Biochemist: Which surface of the target, dehydrogenase/reductase SDR family member 11 from Mytilus, does this 80-residue minibinder cover?
The target sequence: MKFFEVNVMALCLCTRESVKMMRANGVDDGHIININSLSGHRCGKAHFYSATKHAVTALTEGIRWELREINSHIKITSISPGLVKTNFAYTAVGEAAAEECYSTRQSLDPQDIANAIETVLSYPSHVQVSEMMIRPTEQVV
The starting binder: MKDYIFKKNEDGSWELVGVRLYKPLSPEAGKASGHIVRRPEGKLIFRASPDNEILLEILRSMSSNPELLEELDSDDEELF

Backbone model:
């Protein structure tokens, strides 16, 4: 499995299908929110992952521009979180590795991302939140 | 992929009101982790791969009735 196939190509196609379906159903004021990453704005040790998230940043902006050029009012937002504490991490990397990660670093909770989504959706139709980067206060990078 | 459909209640909370299989127009789009779509009429759709556990944890945090996520695995809900 390639990072680009899942993070870039599949997401781009899924986004275009969502736009196409909204417009086909007469929806021209919808809102798409892509969950990105701080890795889309700075390159870390996982450089291939970071490259794919940078591509998401660029494609989100490019699709925003295309929507304006076709006179659509559909909005598109990238939310880029830092470290998020999830139950999935314990399954994916094992309890000891997850415990070490979360015990040495401040993290966001999934509720913090849910609140970010609500905040983005709260803006009126004339406001396009294009990017929201959110990190634990103590996360330097 | 699945569409998890939310309605906003009068008290401001989001209530999960349906789950539907999403059949992508292109098979390659079906590999996506997912995203969130706001529709007019106040409905919110989390379009997610069932393998995207992070997005699923986010929607559980958002839902006023998260216990229904484990019970809702139906393709009989009307989407849109």

Structural biologist: It covers the target's first helix, the strand from H31 to I35, and patches around T86 and P110 to L121. All structures and binding changes here are predictions, not measurements. Each mutant is built on and compared with the reference, the best binder so far.

Biochemist: Is I36→W, in the binder's third strand, a gain or a loss?

Structural biologist: A predicted loss. Isoleucine pairs its backbone with target I33 and rests against I35 and I117. Tryptophan trades all that for target C14 and I32, probably because it is too bulky for the site.

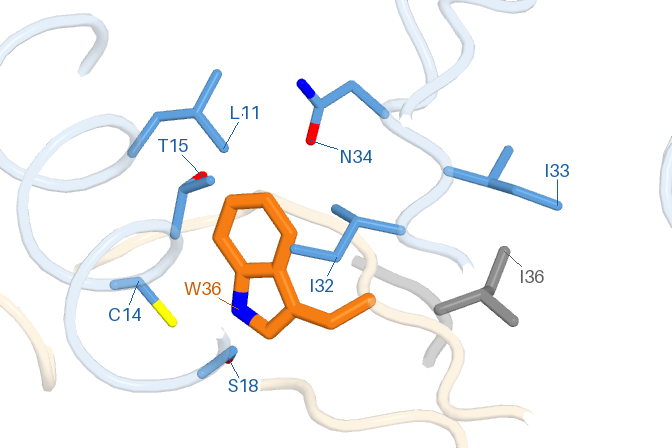
I36→W near target C14, I32 and I33, with the old side chain gray, the new one orange and target residues blue. The close-ups each come from a single predicted structure, whose polar contacts are dashed; a bond that most other predictions lack is treated as absent in the text.

Biochemist: Would S61→A, in the binder's first helix, raise or lower binding?

Structural biologist: Raise it, by prediction, so this becomes the reference. Both residues touch target P110 and Q111. Alanine may suit the helix better, and it sheds a hydroxyl that makes no hydrogen bond to the target.

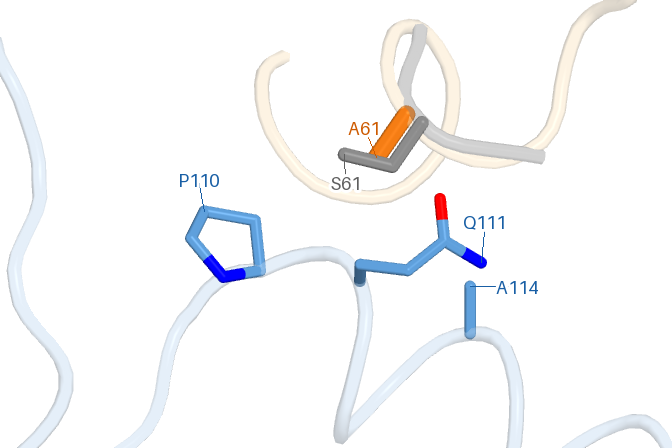
S61→A beside target P110, Q111 and A114.

Biochemist: Rank A32→S/L44→A against the reference.

Structural biologist: The reference is expected to bind more strongly. In the binder's loop, serine keeps alanine's contacts with target A10 and C14, while shortening L44, in the fourth strand, gives up target L121. Either could be responsible.

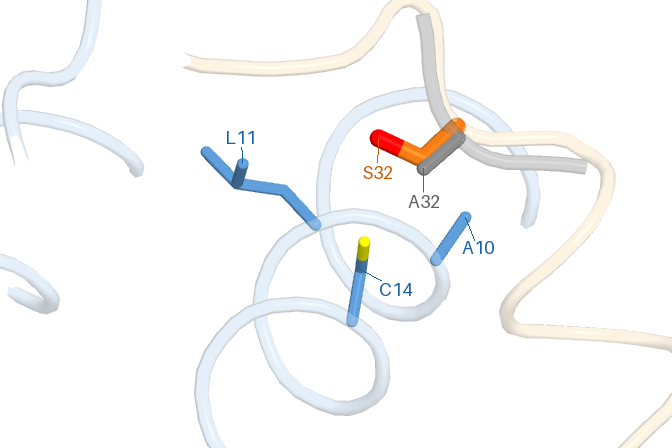
A32→S near target A10, L11 and C14.

Biochemist: Evaluate R39→W/I54→L: better, worse or equivalent?

Structural biologist: A better binder in the model, and both mutations carry forward. On the third strand, arginine touches only target M22, whereas tryptophan spreads over M22, N25 and V27. In the helix, isoleucine just grazes target T86, while leucine reaches V84. Both plausibly bury more nonpolar surface.

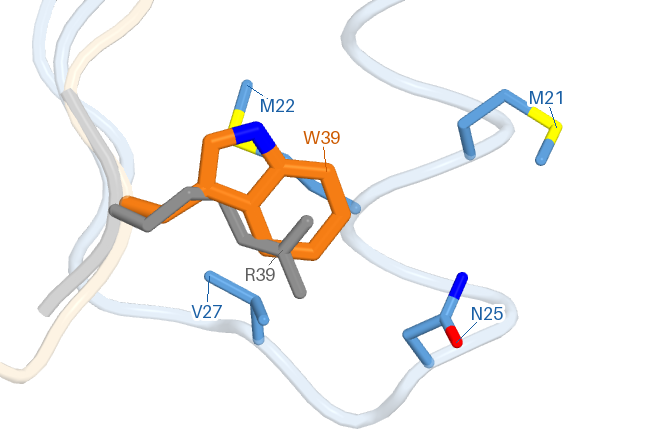
R39→W with target M21, M22, N25 and V27.

Biochemist: Is A32→Q/I58→A a gain or a loss?

Structural biologist: A large predicted loss. Residue 32 leaves target A10 and C14 for Y49 and a backbone hydrogen bond to K53. In the helix, I58 covers target P110, I113 and A114, but alanine retains only I113. The binder's loop also loses its backbone bonds to target E17, so the blame is hard to place.

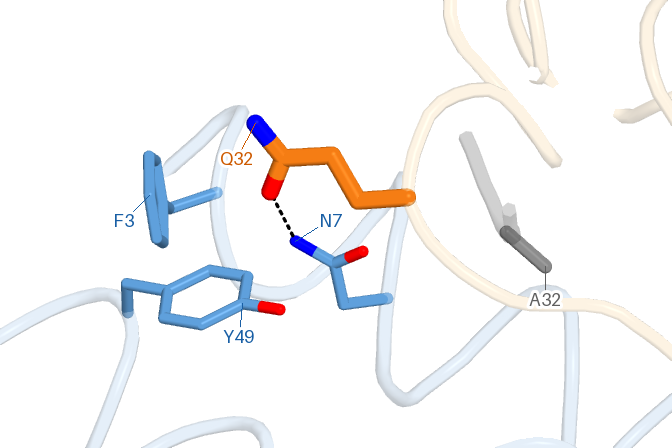
A32→Q near target F3, N7 and Y49, with the old binder laid onto the new pose.

Biochemist: Would E28→N/L44→A raise or lower binding?

Structural biologist: It is expected to lower it sharply. Loop residue 28 only skims the target's first helix, before and after. Alanine 44 again gives up target L121, and binder S26 loses its bond to target E17. These changes don't clearly explain so large a drop.

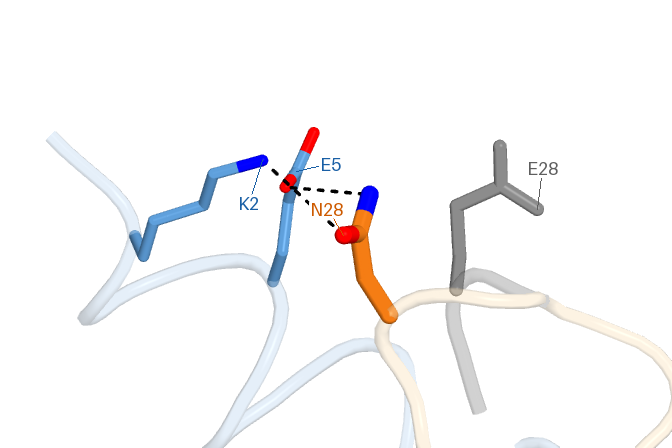
E28→N near target K2 and E5, with the old binder laid onto the new pose.

Biochemist: Which binds more strongly, W14→R/A32→M or the reference?

Structural biologist: The reference, by a wide predicted margin. W14, in the second strand, leans on target E118 and hydrogen-bonds to it, and A32 sits against target A10 and C14. The mutant has no reliably placed complex, so there are no new contacts to interpret.

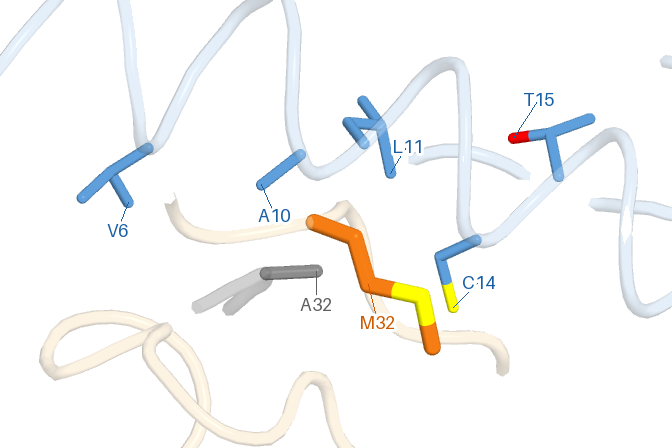
A32→M near target A10, L11 and C14, with the mutant laid onto the earlier design's pose.

Biochemist: Is A29→Q/A32→D better, worse or equivalent?

Structural biologist: Better, as modelled, and it becomes the reference. The loop rearranges: residue 29 leaves target L13 and brushes V6 and A10, while residue 32 exchanges target A10 and C14 for backbone hydrogen bonds to N7 and K53. Binder L25 moves from target E17 onto A10 and L13. Aspartate may suit the lysine's neighborhood, but the credit belongs to the pair.

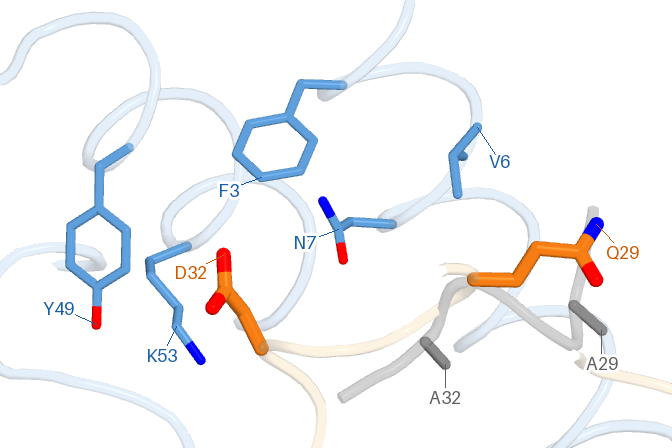
A29→Q/A32→D near target V6, N7, Y49 and K53, with the old binder laid onto the new pose.

Biochemist: And Q29→A/D32→I, a gain or a loss?

Structural biologist: A heavy loss, the prediction says. Both new side chains settle against target A10, which binder L25 leaves, and residue 32 loses its bonds to target N7 and K53. The added nonpolar contact apparently cannot replace the previous loop arrangement.

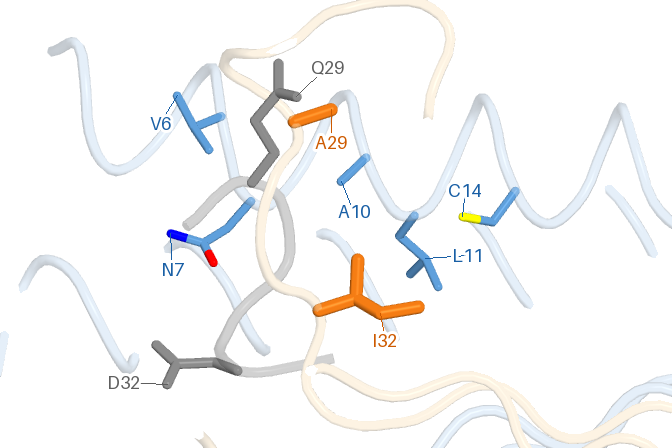
Q29→A/D32→I near target V6, N7 and A10, with the old binder laid onto the new pose.

Biochemist: Should Q29→A/H35→Q raise or lower binding?

Structural biologist: Lower it, in the model. Residue 29 stays marginal. H35, in the third strand, lies against target C14 and T15 and hydrogen-bonds to S18, N34 and the C14 backbone. Glutamine bonds to target T15 and N34 instead, perhaps an incomplete substitute. The salt bridge from binder R47 to target E17 also disappears.

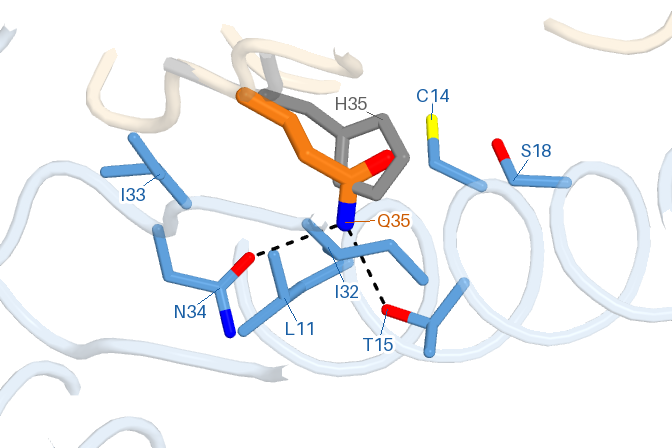
H35→Q among target C14, T15, S18 and N34.

Biochemist: How does P40→W/A61→Y rank against the reference?

Structural biologist: The reference is predicted to be far stronger. Tryptophan, on the third strand, touches target V27 as proline does, and tyrosine adds target P110 to alanine's Q111. The R47 salt bridge is lost, but the local contacts offer no clear explanation.

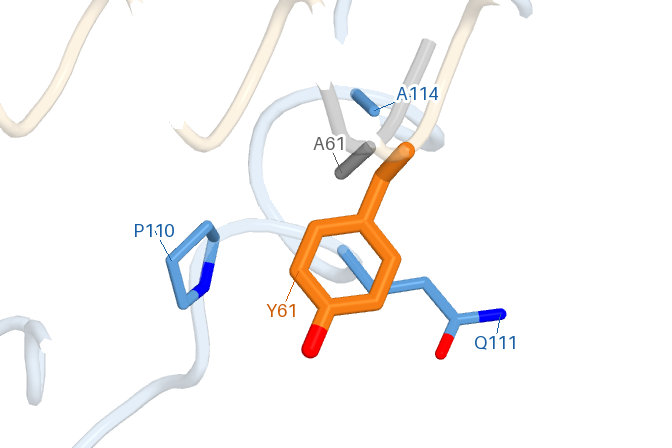
A61→Y beside target P110, Q111 and A114.

Biochemist: Evaluate H35→L/R47→Y.

Structural biologist: A much worse binder, by prediction. Leucine keeps target C14 but none of histidine's hydrogen bonds. Tyrosine, on the fourth strand, abandons the salt bridge to target E17, meeting L11 and C14 and pairing its backbone with I33 and I35. That suggests a shifted binding mode, and binder Y22 loses target E17 too.

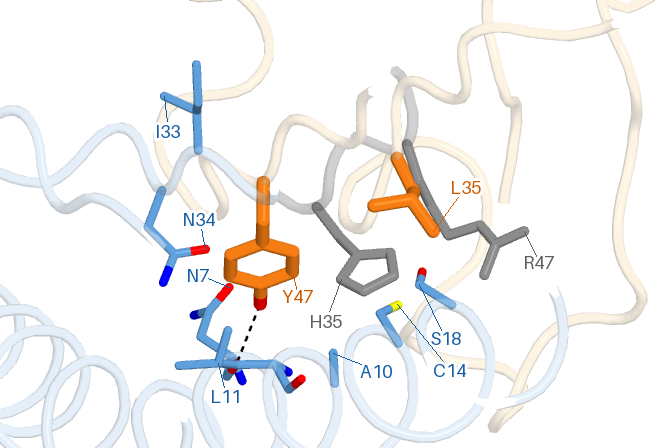
H35→L/R47→Y near target L11, C14, S18 and I33, with the old binder laid onto the new pose.

Biochemist: Is H35→V alone a gain or a loss?

Structural biologist: A computed loss. Valine touches only target C14, and its side chain cannot hydrogen-bond, which probably leaves target S18 and N34 less well satisfied. The R47 salt bridge goes as well.

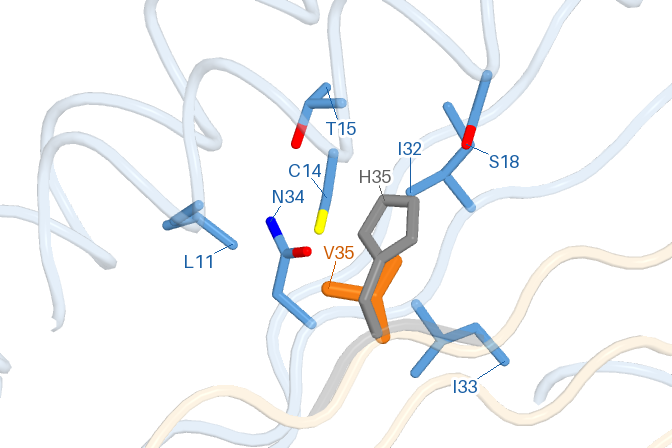
H35→V among target C14, T15, S18 and N34.

Biochemist: Would I36→A/L44→F raise or lower binding?

Structural biologist: Lower it greatly, as modelled. Alanine keeps the backbone pairing with target I33 but loses the side-chain contacts with I33, I35 and I117. Phenylalanine sits more firmly on target L121 than leucine does. I suspect the emptied space at 36, though this pair cannot establish that.

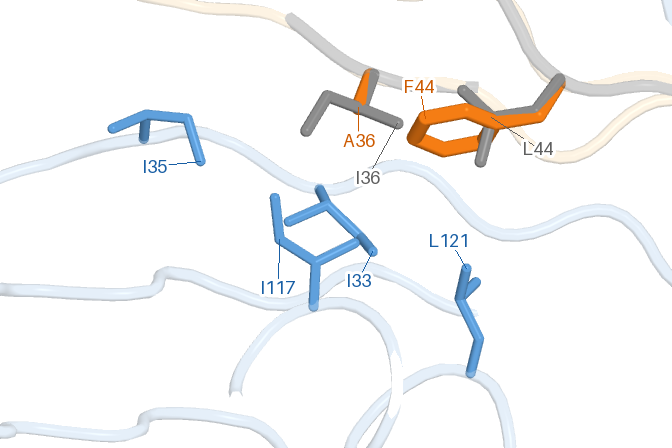
I36→A/L44→F with target I33, I35, I117 and L121.

Biochemist: Rank K31→H against the reference.

Structural biologist: They look equivalent in the prediction, so the reference stays. This loop lysine has no lasting hold on the target. Histidine adds a backbone hydrogen bond to target N7, while binder W39 loses target N25. An extra bond need not bring a net gain.

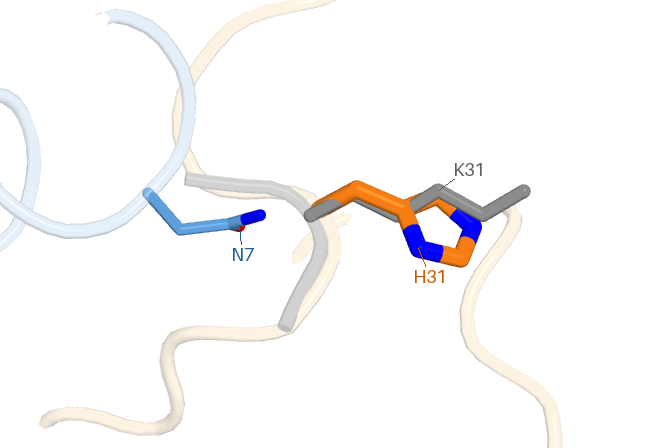
K31→H beside target N7.

Biochemist: Is I36→K better, worse or equivalent?

Structural biologist: Predicted to be far worse. The binder docks differently, and lysine keeps neither isoleucine's strand pairing nor any stable target contact. Burying a charge among the target's isoleucines is presumably too costly.

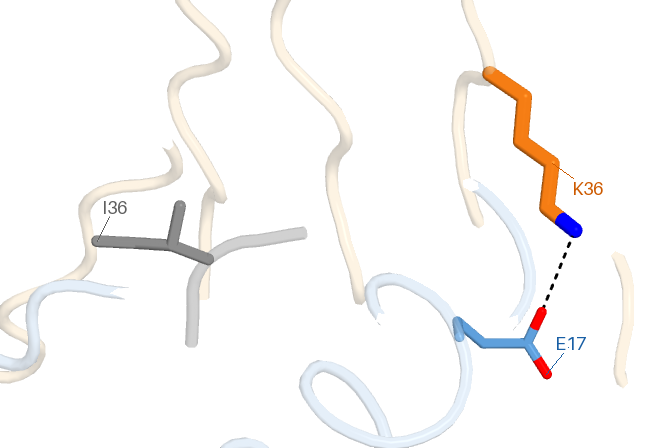
I36→K with target E17, the old binder laid onto the new pose.

Biochemist: Is L54→M a gain or a loss?

Structural biologist: Neither; it is a predicted wash, and leucine stays. Both lie against target V84 and T86, so this patch seems to accept either nonpolar side chain.

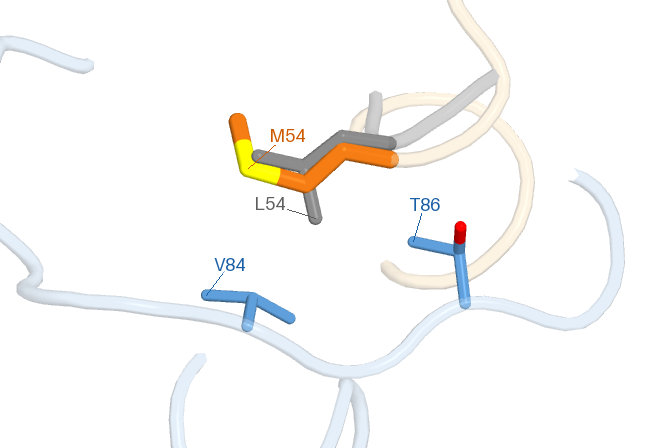
L54→M beside target V84 and T86.

Biochemist: Would H35→L by itself raise or lower binding?

Structural biologist: The expected effect is to lower it. Leucine keeps target C14 and T15 and adds I32, yet forfeits the hydrogen bonds, suggesting that filling the space is not enough. The drop is smaller than with H35→L/R47→Y, so R47→Y probably adds damage there.

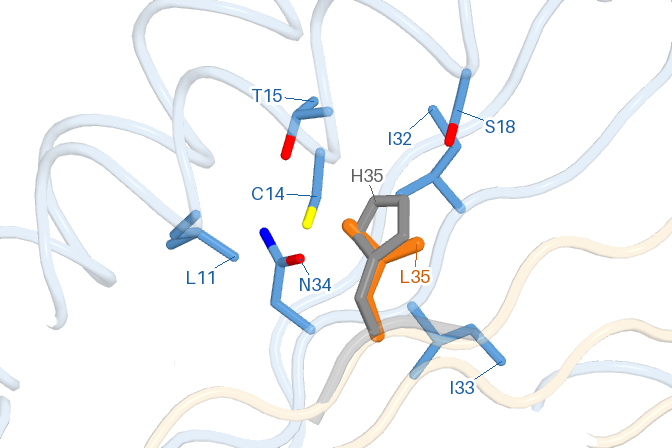
H35→L among target C14, T15, S18, I32 and N34.

Biochemist: Which design is best overall?

Structural biologist: The one carrying A29→Q/A32→D/R39→W/I54→L/S61→A. It has a confidently modelled interface and is predicted to bind far better than the start.
Its sequence: MKDYIFKKNEDGSWELVGVRLYKPLSPEQGKDSGHIVRWPEGKLIFRASPDNELLLEILRAMSSNPELLEELDSDDEELF

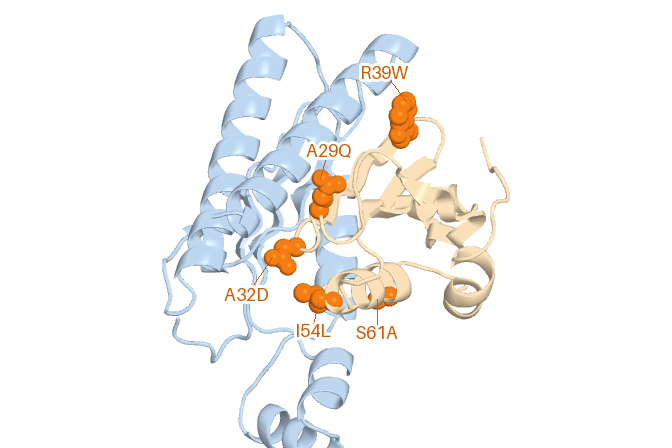
The final complex, with the target pale blue, the binder pale orange and side chains that differ from the start as orange spheres.

Biochemist: So what does this target want from a binder?

Structural biologist: The predictions favor a binder strand paired with the target's H31 to I35. On it, position 35 prefers histidine, which both fits against target C14 and hydrogen-bonds to S18 and N34. Position 36 prefers a medium nonpolar side chain, isoleucine, facing target I33, I35 and I117. These two have the clearest support from single mutations.

In the binder's helix, they favor alanine over serine at 61, and leucine or methionine at 54. With evidence only from paired mutations, they also favor tryptophan at 39 over target M22 and V27, the polar Q29/D32 loop, and keeping I58 against target I113, R47 at target E17 and W14 at target E118. They argue against a bulky or charged residue at 36, an aliphatic one at 35 and, less certainly, large nonpolar residues at 32 or alanine at 36, 44 or 58.